Interviewer: The target is a uroporphyrinogen III synthase domain-containing protein from Rhodobacterales, with this sequence: MCMKDVVFIGDHRQAALFHEAGIASYAPPVGHLAERVLAERSRCRVLAMTERTLRALPADLARELRASRWPRLEVLPEIETGGACAMLLQSLLPNGKNTRSASA

The starting design is an 81-residue minibinder: GTEQIRRAIREIIRAIRQKARERGDAGSPARRIRIIIVDFIETIDTLRNLIRRGRLSARTRRILERIIRALRRQIRRIFRQ

Backbone model:
């Protein structure tokens, strides 16, 4: 049986972001969330999701996940798309012109 | 060179950690770490989009790909703690 290091479960947008970061990710259809969580919790060391996803689970399952030592539940802040360090990245590229208001 | 790239990676990680500190307010160390994970994920997405646009030199693309690999390693390291 193949044991995964980390599995992320969330909506399509969130799962795509984690996939781009090289993390096994799933965006189960409406009504299949709990089923996917049950399937993956025996196959990973860390199960990651947002609080919104955790709240969408049946309360008893969510309680089990919070108490679980294996996998460890990692509850993440809501994920927003966008560049976190765009100014720093621009200064590292050959076209290092920066027009942001930080310059006076 | 290789040392310039390593220095750039350290500066990006430092900048992300600083932003997480600012966004975390009075949050616990655990909350701060989770914000850092999300910020690393968002940074990777930004870098992937820059590469996809296809207007970068081969050298610049290679630099961005090295940064992405470094960020992936940081995310995995954090999850393994």
């Amino acid at each position: 049986m193949c044991m995964k290091d980390v599995v992320f479960i969330g909506d399509h947008r969130q799962a795509a972001l984690f996939h781009e970061a090289g993390i096994a990710s799933y965006a189960p259809p409406v009504g299949h969330l709990a089923e996917r969580v049950l399937a993956e919790r025996s196959r990973c060391r860390v199960l990651a999701m947002t609080e919104r996803t955790l709240r969408a689970l049946p309360a008893d399952l969510a309680r089990e996940l919070r108490a679980s030592r294996w996998p460890r539940l990692e509850v993440l802040p809501e994920i927003e798309t966008g560049g976190a360090c765009a100014m720093l990245l621009q200064s590292l590229l050959p076209n290092g012109k920066n027009t942001r208001s930080a310059s006076a | 060179g290789t040392e310039q790239i390593r220095r750039a990676i350290r500066e990006i990680i430092r900048a992300i950690r600083q932003k997480a500190r600012e966004r975390g307010d009075a949050g616990s160390p655990a909350r701060r770490i989770r914000i850092i994970i999300v910020d690393f994920i968002e940074t990777i997405d930004t870098l992937r989009n820059l590469i996809r646009r296809g207007r970068l030199s081969a050298r610049t693309r290679r630099i961005l790909e090295r940064i992405i690999r470094a960020l992936r390693r940081q995310i995995r390291r954090i999850f393994r703690q």

Where do they meet?

Designer: The binder's second helix lies across the target's Leu17, Phe18, Ala21 and Leu76 to Ile79, with salt bridges to Glu20 and Glu74. Its first helix meets target Leu88 and Leu92, and its third reaches Val6, Val46 and the backbone around Glu20. All structures and effects here come from computation, not experiment.

Interviewer: What happens with Glu11 to Tyr plus Arg34 to Tyr in the binder?

Designer: Predicted binding is sharply reduced, and the mutant cannot be placed reliably. Glu11 only grazes target Leu92, whereas Arg34 pairs with target Glu74 and rests against Leu76. Tyrosine cannot keep that salt bridge, a plausible cost, though either mutation could be responsible.

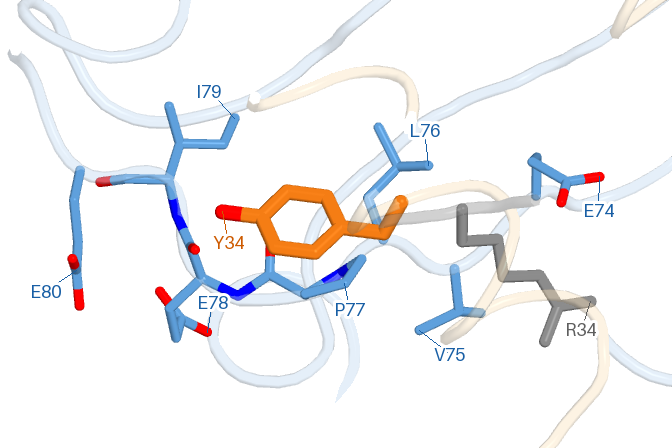
Arg34 to Tyr, overlaid on the parent pose near Glu74 and Leu76, with the old side chain gray, the new one orange and target residues blue. Only one of the repeated predictions is pictured each time, with dashes for its possible hydrogen bonds; a bond that most other predictions lack is treated as absent in the text.

Interviewer: And Val38 to Leu?

Designer: It is predicted to be strongly deleterious. Valine sits against the target's Pro77 and Ile79. Leucine is also hydrophobic, and with no dependable model of this mutant, the contacts leave the loss unexplained.

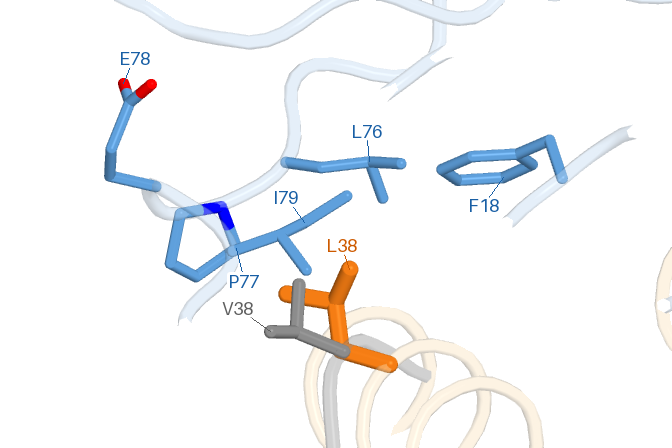
Val38 to Leu beside target Pro77 and Ile79.

Interviewer: What about Thr46 to Ile?

Designer: Predicted binding is essentially unchanged. Threonine brushes target Gly82, while isoleucine reaches Ala86 and Leu89. Elsewhere, binder Arg72 loses its hydrogen bond to the backbone of target Glu20, perhaps offsetting the hydrophobic gain. The parent sequence stays.

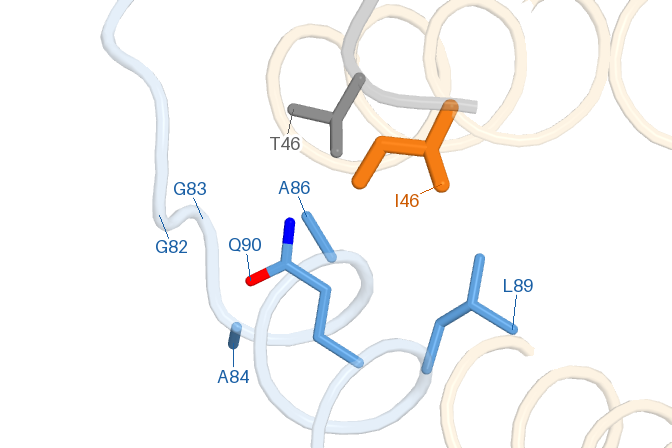
Thr46 to Ile near target Gly82, Ala86 and Leu89.

Interviewer: How does Glu65 to Arg with Arg72 to Gln fare?

Designer: The predicted effect is negative, and the binding mode becomes uncertain. Glu65 has no stable partner, but binder Arg72 touches target Ala21 and bonds to the Glu20 backbone. That makes position 72 the likelier cause, though the pair cannot establish it.

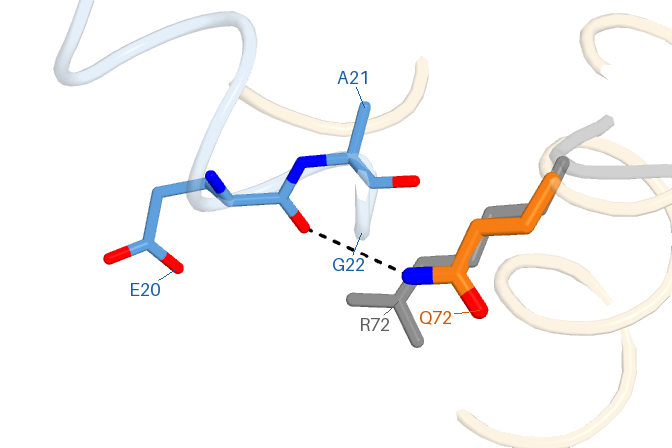
Arg72 to Gln near target Glu20, Ala21 and Gly22.

Interviewer: And Arg72 to Ile by itself?

Designer: It is predicted to be very damaging, again without a trustworthy pose. Isoleucine lacks arginine's reach, charge and side-chain hydrogen bond donors. The bond to target Glu20 is probably only part of the story, since the Ile46 mutant loses it at no net predicted cost.

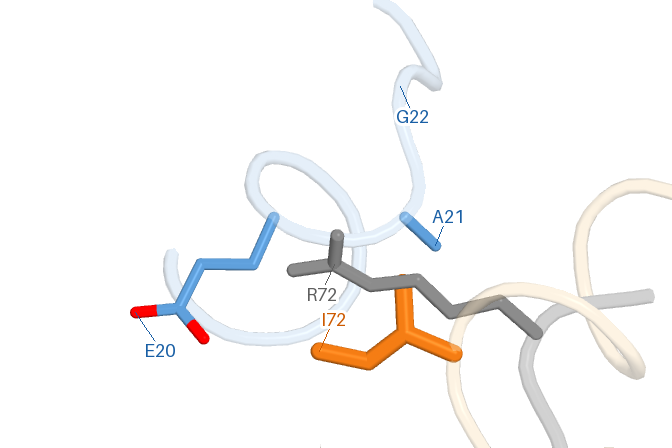
Arg72 to Ile beside target Glu20 and Ala21.

Interviewer: What of Glu11 to Arg with Gln81 to Asp?

Designer: Predicted binding is greatly reduced, and no reliable complex emerges. Glu11 and Gln81 only skim the target's Leu92 and Arg72, respectively, so their contacts don't account for it. The parent sequence is still the starting design.

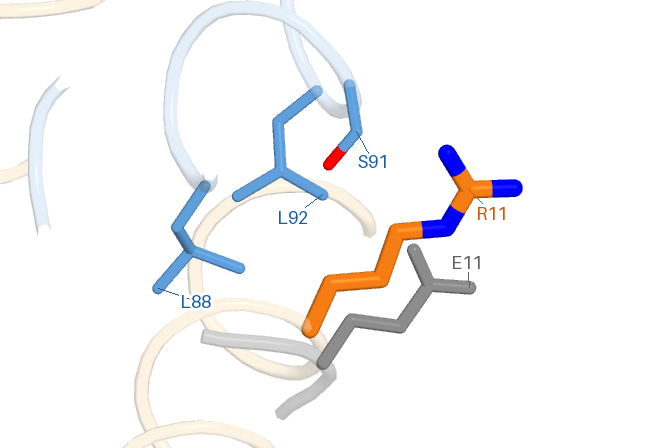
Glu11 to Arg near target Leu88, Ser91 and Leu92.

Interviewer: How about Thr43 to Ser with Leu64 to Tyr?

Designer: Predicted binding is greatly improved. Leu64 hardly reaches target Leu93, but tyrosine lies against Leu93 and Pro94 and hydrogen-bonds to the Pro94 backbone. Ser43, like threonine, makes only glancing contact around target Cys85. Binder Lys19, Asp39 and Leu47 also gain contact with target Leu88, Cys85 and Leu93, respectively. Tyrosine's ring and hydroxyl look well suited to this loop, though neither mutation is isolated. Both enter the parent sequence.

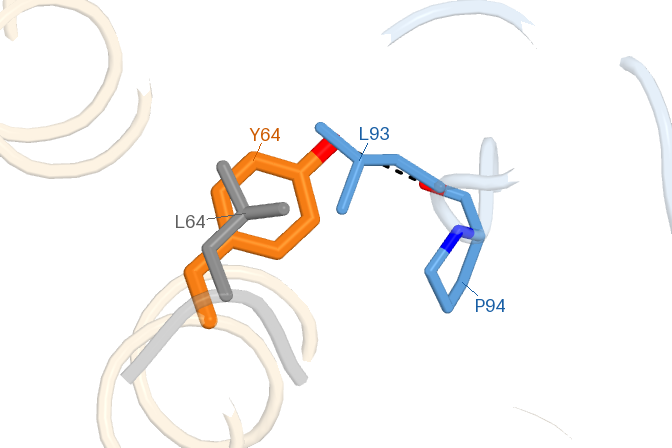
Leu64 to Tyr beside target Leu93 and Pro94.

Interviewer: What does Ile33 to Arg with Thr46 to Tyr do?

Designer: The pair is predicted to be beneficial. Ile33 has no lasting contact, while arginine forms a salt bridge with target Glu74, despite the like charge of target Arg72 nearby. Threonine at 46 now touches target Leu89, and tyrosine covers Ala86 as well. Binder Thr60 gains a hydrogen bond to target Asn95, while binder Leu47 leaves Leu89. Either mutation may supply the gain, and both are carried forward.

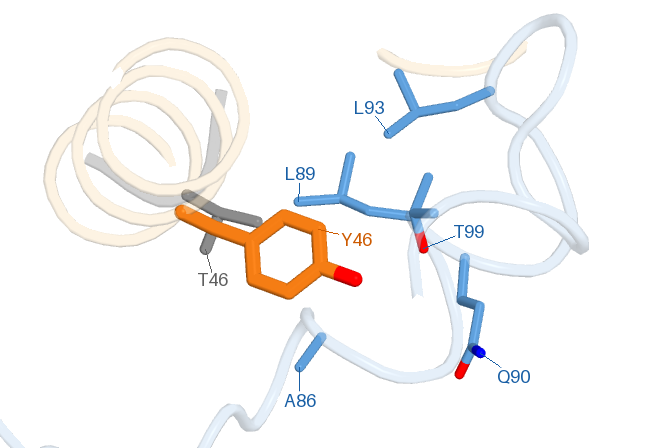
Thr46 to Tyr near target Ala86, Leu89 and Gln90.

Interviewer: And Asp45 to His?

Designer: The predicted effect is positive. Aspartate leans on target Leu17. Histidine keeps that contact, adds Thr81 and hydrogen-bonds to Glu20, so it plausibly helps by replacing a negative charge near a glutamate with a donor. Binder Ile41 gains contacts too, although Arg48 loses its salt bridge to target Glu20 and Glu42 its bond to the target's Glu80 backbone. His45 joins the parent sequence.

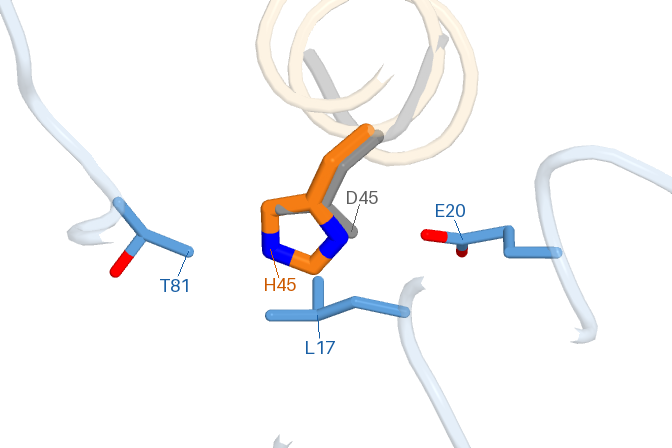
Asp45 to His among target Leu17, Glu20 and Thr81.

Interviewer: What about Arg76 to Gln?

Designer: It is predicted to be neutral. Arg76 bonds to the target's Gly22 backbone in the starting design but has no consistent partner in this parent, and neither does glutamine. Binder Phe79 loses contact with target Ile23 and Leu76 at no evident cost. Arginine stays.

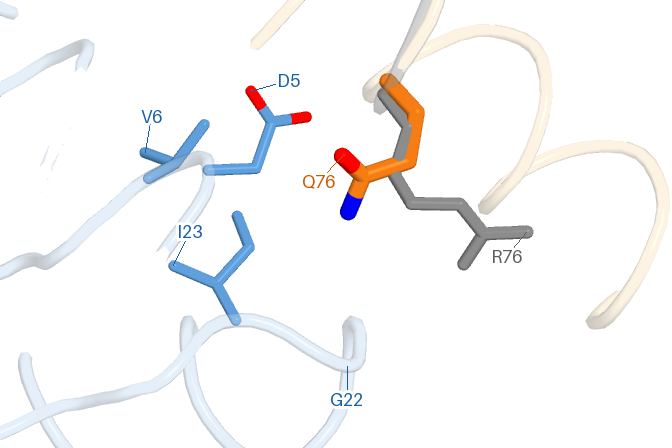
Arg76 to Gln near target Asp5, Gly22 and Ile23.

Interviewer: And Leu50 to Glu?

Designer: Predicted binding is about the same. Leucine only brushes target Leu93 and Thr99, and glutamate makes no persistent contact, so there seems little to lose. The parent keeps leucine.

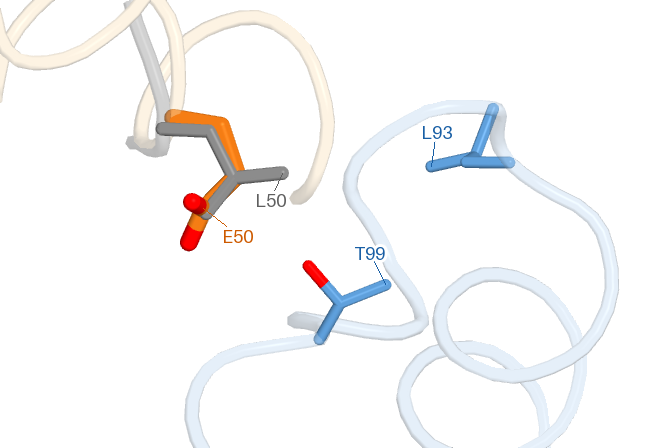
Leu50 to Glu near target Leu93 and Thr99.

Interviewer: How does Ile41 to Val turn out?

Designer: It is predicted to be tolerated, without a gain, so isoleucine remains. Both residues nestle among target Leu17, Phe18, Ala21 and Ile79. The smaller beta-branched side chain apparently serves this hydrophobic patch equally well.

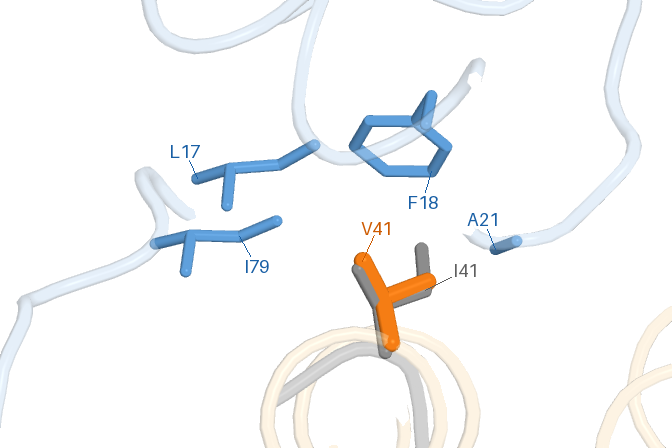
Ile41 to Val among target Leu17, Phe18, Ala21 and Ile79.

Interviewer: What if Val38 to Leu comes with Phe40 to Leu?

Designer: Together they are predicted to be neutral and are not kept. Leu38 retains target Pro77 and Ile79 and adds Phe18, while binder Ile37, Ile41 and His45 lose some contact. Neither residue at 40 engages the target steadily. The contrast with Leu38 alone could reflect the changed parent or the accompanying mutation.

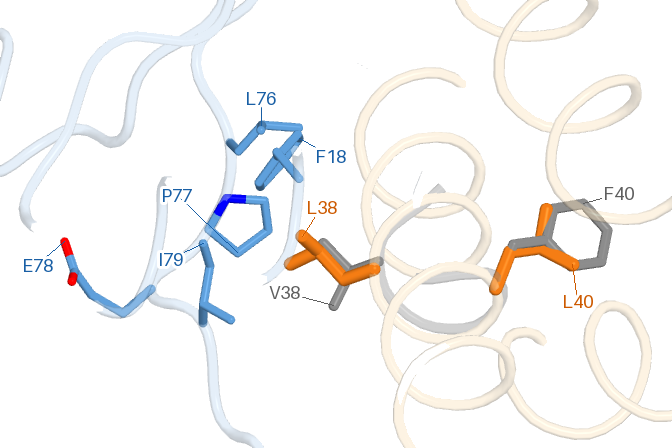
Val38 to Leu and Phe40 to Leu, with target Phe18, Pro77 and Ile79.

Interviewer: What about Leu56 to Phe with Phe79 to Asp?

Designer: The predicted effect is strongly negative. Phe56 settles against target Asn98 and Thr99, where leucine only skims Thr99. However, Phe79 lies among target Val6, Ile23, Val46, Glu74 and Leu76, with a backbone hydrogen bond to target Arg72, and aspartate retains only Val6. That loss is the likelier cause.

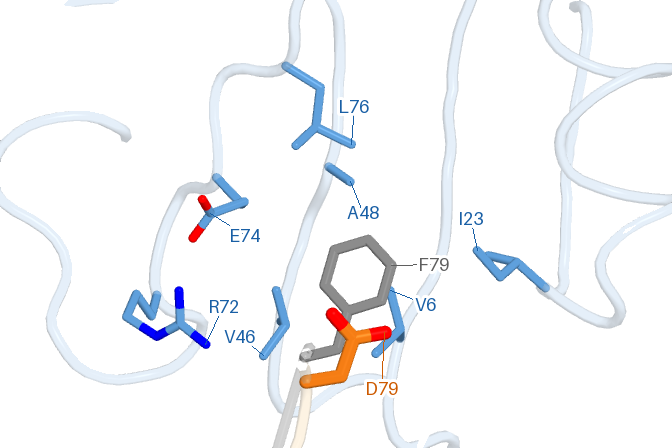
Phe79 to Asp near target Val6, Ile23, Val46 and Leu76.

Interviewer: And Tyr46 to Trp?

Designer: Predicted binding is effectively unchanged. Tryptophan keeps tyrosine's contacts with target Ala86 and Leu89 and extends to Gln90 and Leu93. There appears to be room for bulk but no reward for it, so tyrosine stays.

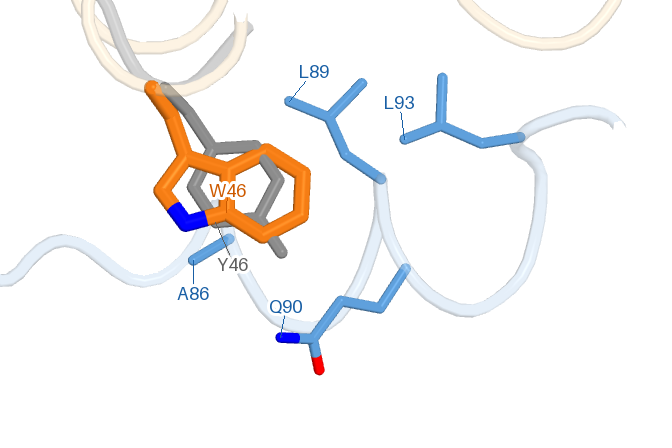
Tyr46 to Trp beside target Ala86, Leu89, Gln90 and Leu93.

Interviewer: What does Phe79 to Asp do alone?

Designer: It is predicted to be severely deleterious, so this mutation suffices for a large loss. Aspartate keeps target Val6 and the backbone bond, and even forms a salt bridge with target Arg72. That seemingly cannot replace the ring's hydrophobic contact with target Ile23, Val46 and Leu76.

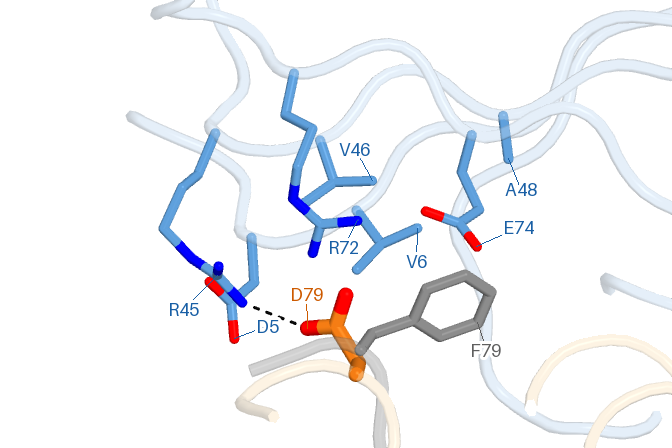
Phe79 to Asp near target Val6, Val46, Arg72 and Glu74.

Interviewer: How about Ile41 to Leu with Tyr64 to Met?

Designer: Predicted binding is much reduced. Leu41 holds target Leu17 and Phe18 but loses Ala21 and Ile79. Met64 merely grazes target Leu93, giving up tyrosine's contact and hydrogen bond with Pro94, and binder Thr60 releases target Asn95. Both mutations thin the interface, so either or both may be responsible.

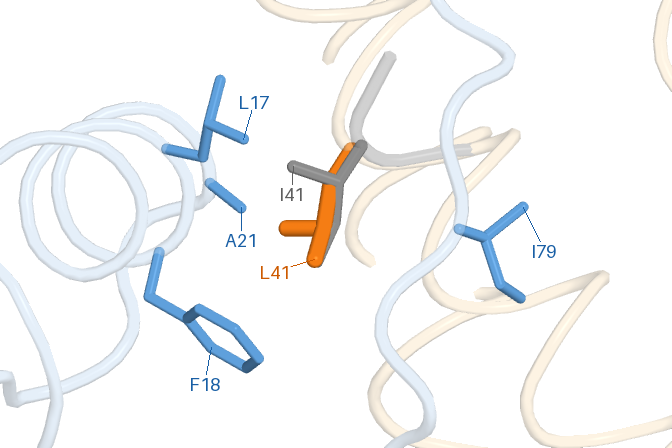
Ile41 to Leu among target Leu17, Phe18, Ala21 and Ile79.

Interviewer: And Glu42 to Asp?

Designer: It is predicted to be neutral. Glutamate loosely skirts the target from Ile79 to Cys85, while aspartate hydrogen-bonds to the Gly82 backbone. Binder Phe79 also loses contact with target Leu76. The new bond brings no net benefit, and glutamate stays.

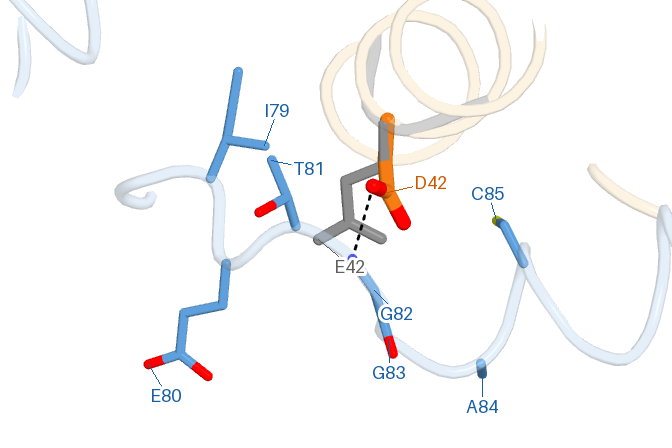
Glu42 to Asp beside the target's Ile79 to Cys85 segment, including Gly82.

Interviewer: Which design comes out best overall?

Designer: The one carrying Ile33 to Arg, Thr43 to Ser, Asp45 to His, Thr46 to Tyr and Leu64 to Tyr. Its predicted binding is greatly improved over the start, and its interface is modelled with confidence. Its sequence is: GTEQIRRAIREIIRAIRQKARERGDAGSPARRRRIIIVDFIESIHYLRNLIRRGRLSARTRRIYERIIRALRRQIRRIFRQ

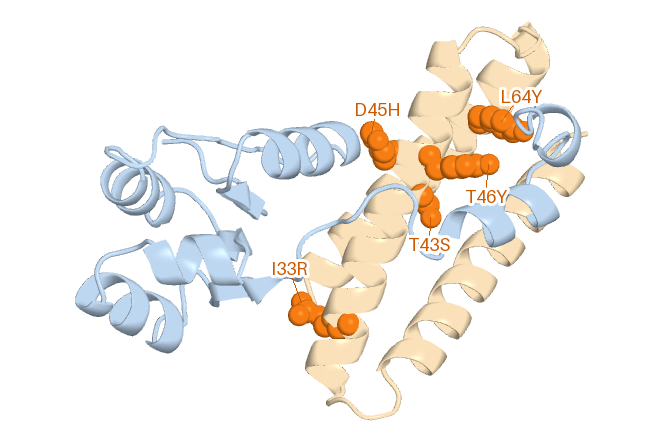
The final complex, with the target pale blue, the binder pale orange and side chains that differ from the start as orange spheres.

Interviewer: So what does this target want from a binder?

Designer: The predictions favor hydrophobic anchors with well-placed polar groups. They support phenylalanine at binder position 79, against target Val6, Ile23, Val46 and Leu76, and isoleucine or valine at 41, against Leu17, Phe18, Ala21 and Ile79. Around target Glu20, they favor histidine at 45 and arginine at 72. Tyrosine at 64 beside target Pro94, arginines at 33 and 34 facing target Glu74, and an aromatic at 46 over target Leu89 also fit, though their separate benefits are unproven.

The predictions argue against aspartate at 79 and isoleucine at 72. They suggest caution with leucine at 38, which depends on context, and with replacing Glu11, Arg34 or Tyr64, or putting leucine at 41, all seen only in damaging pairs. Binder positions 42, 50 and 76 tolerate the substitutions tried, and extra contacts alone do not ensure better predicted binding.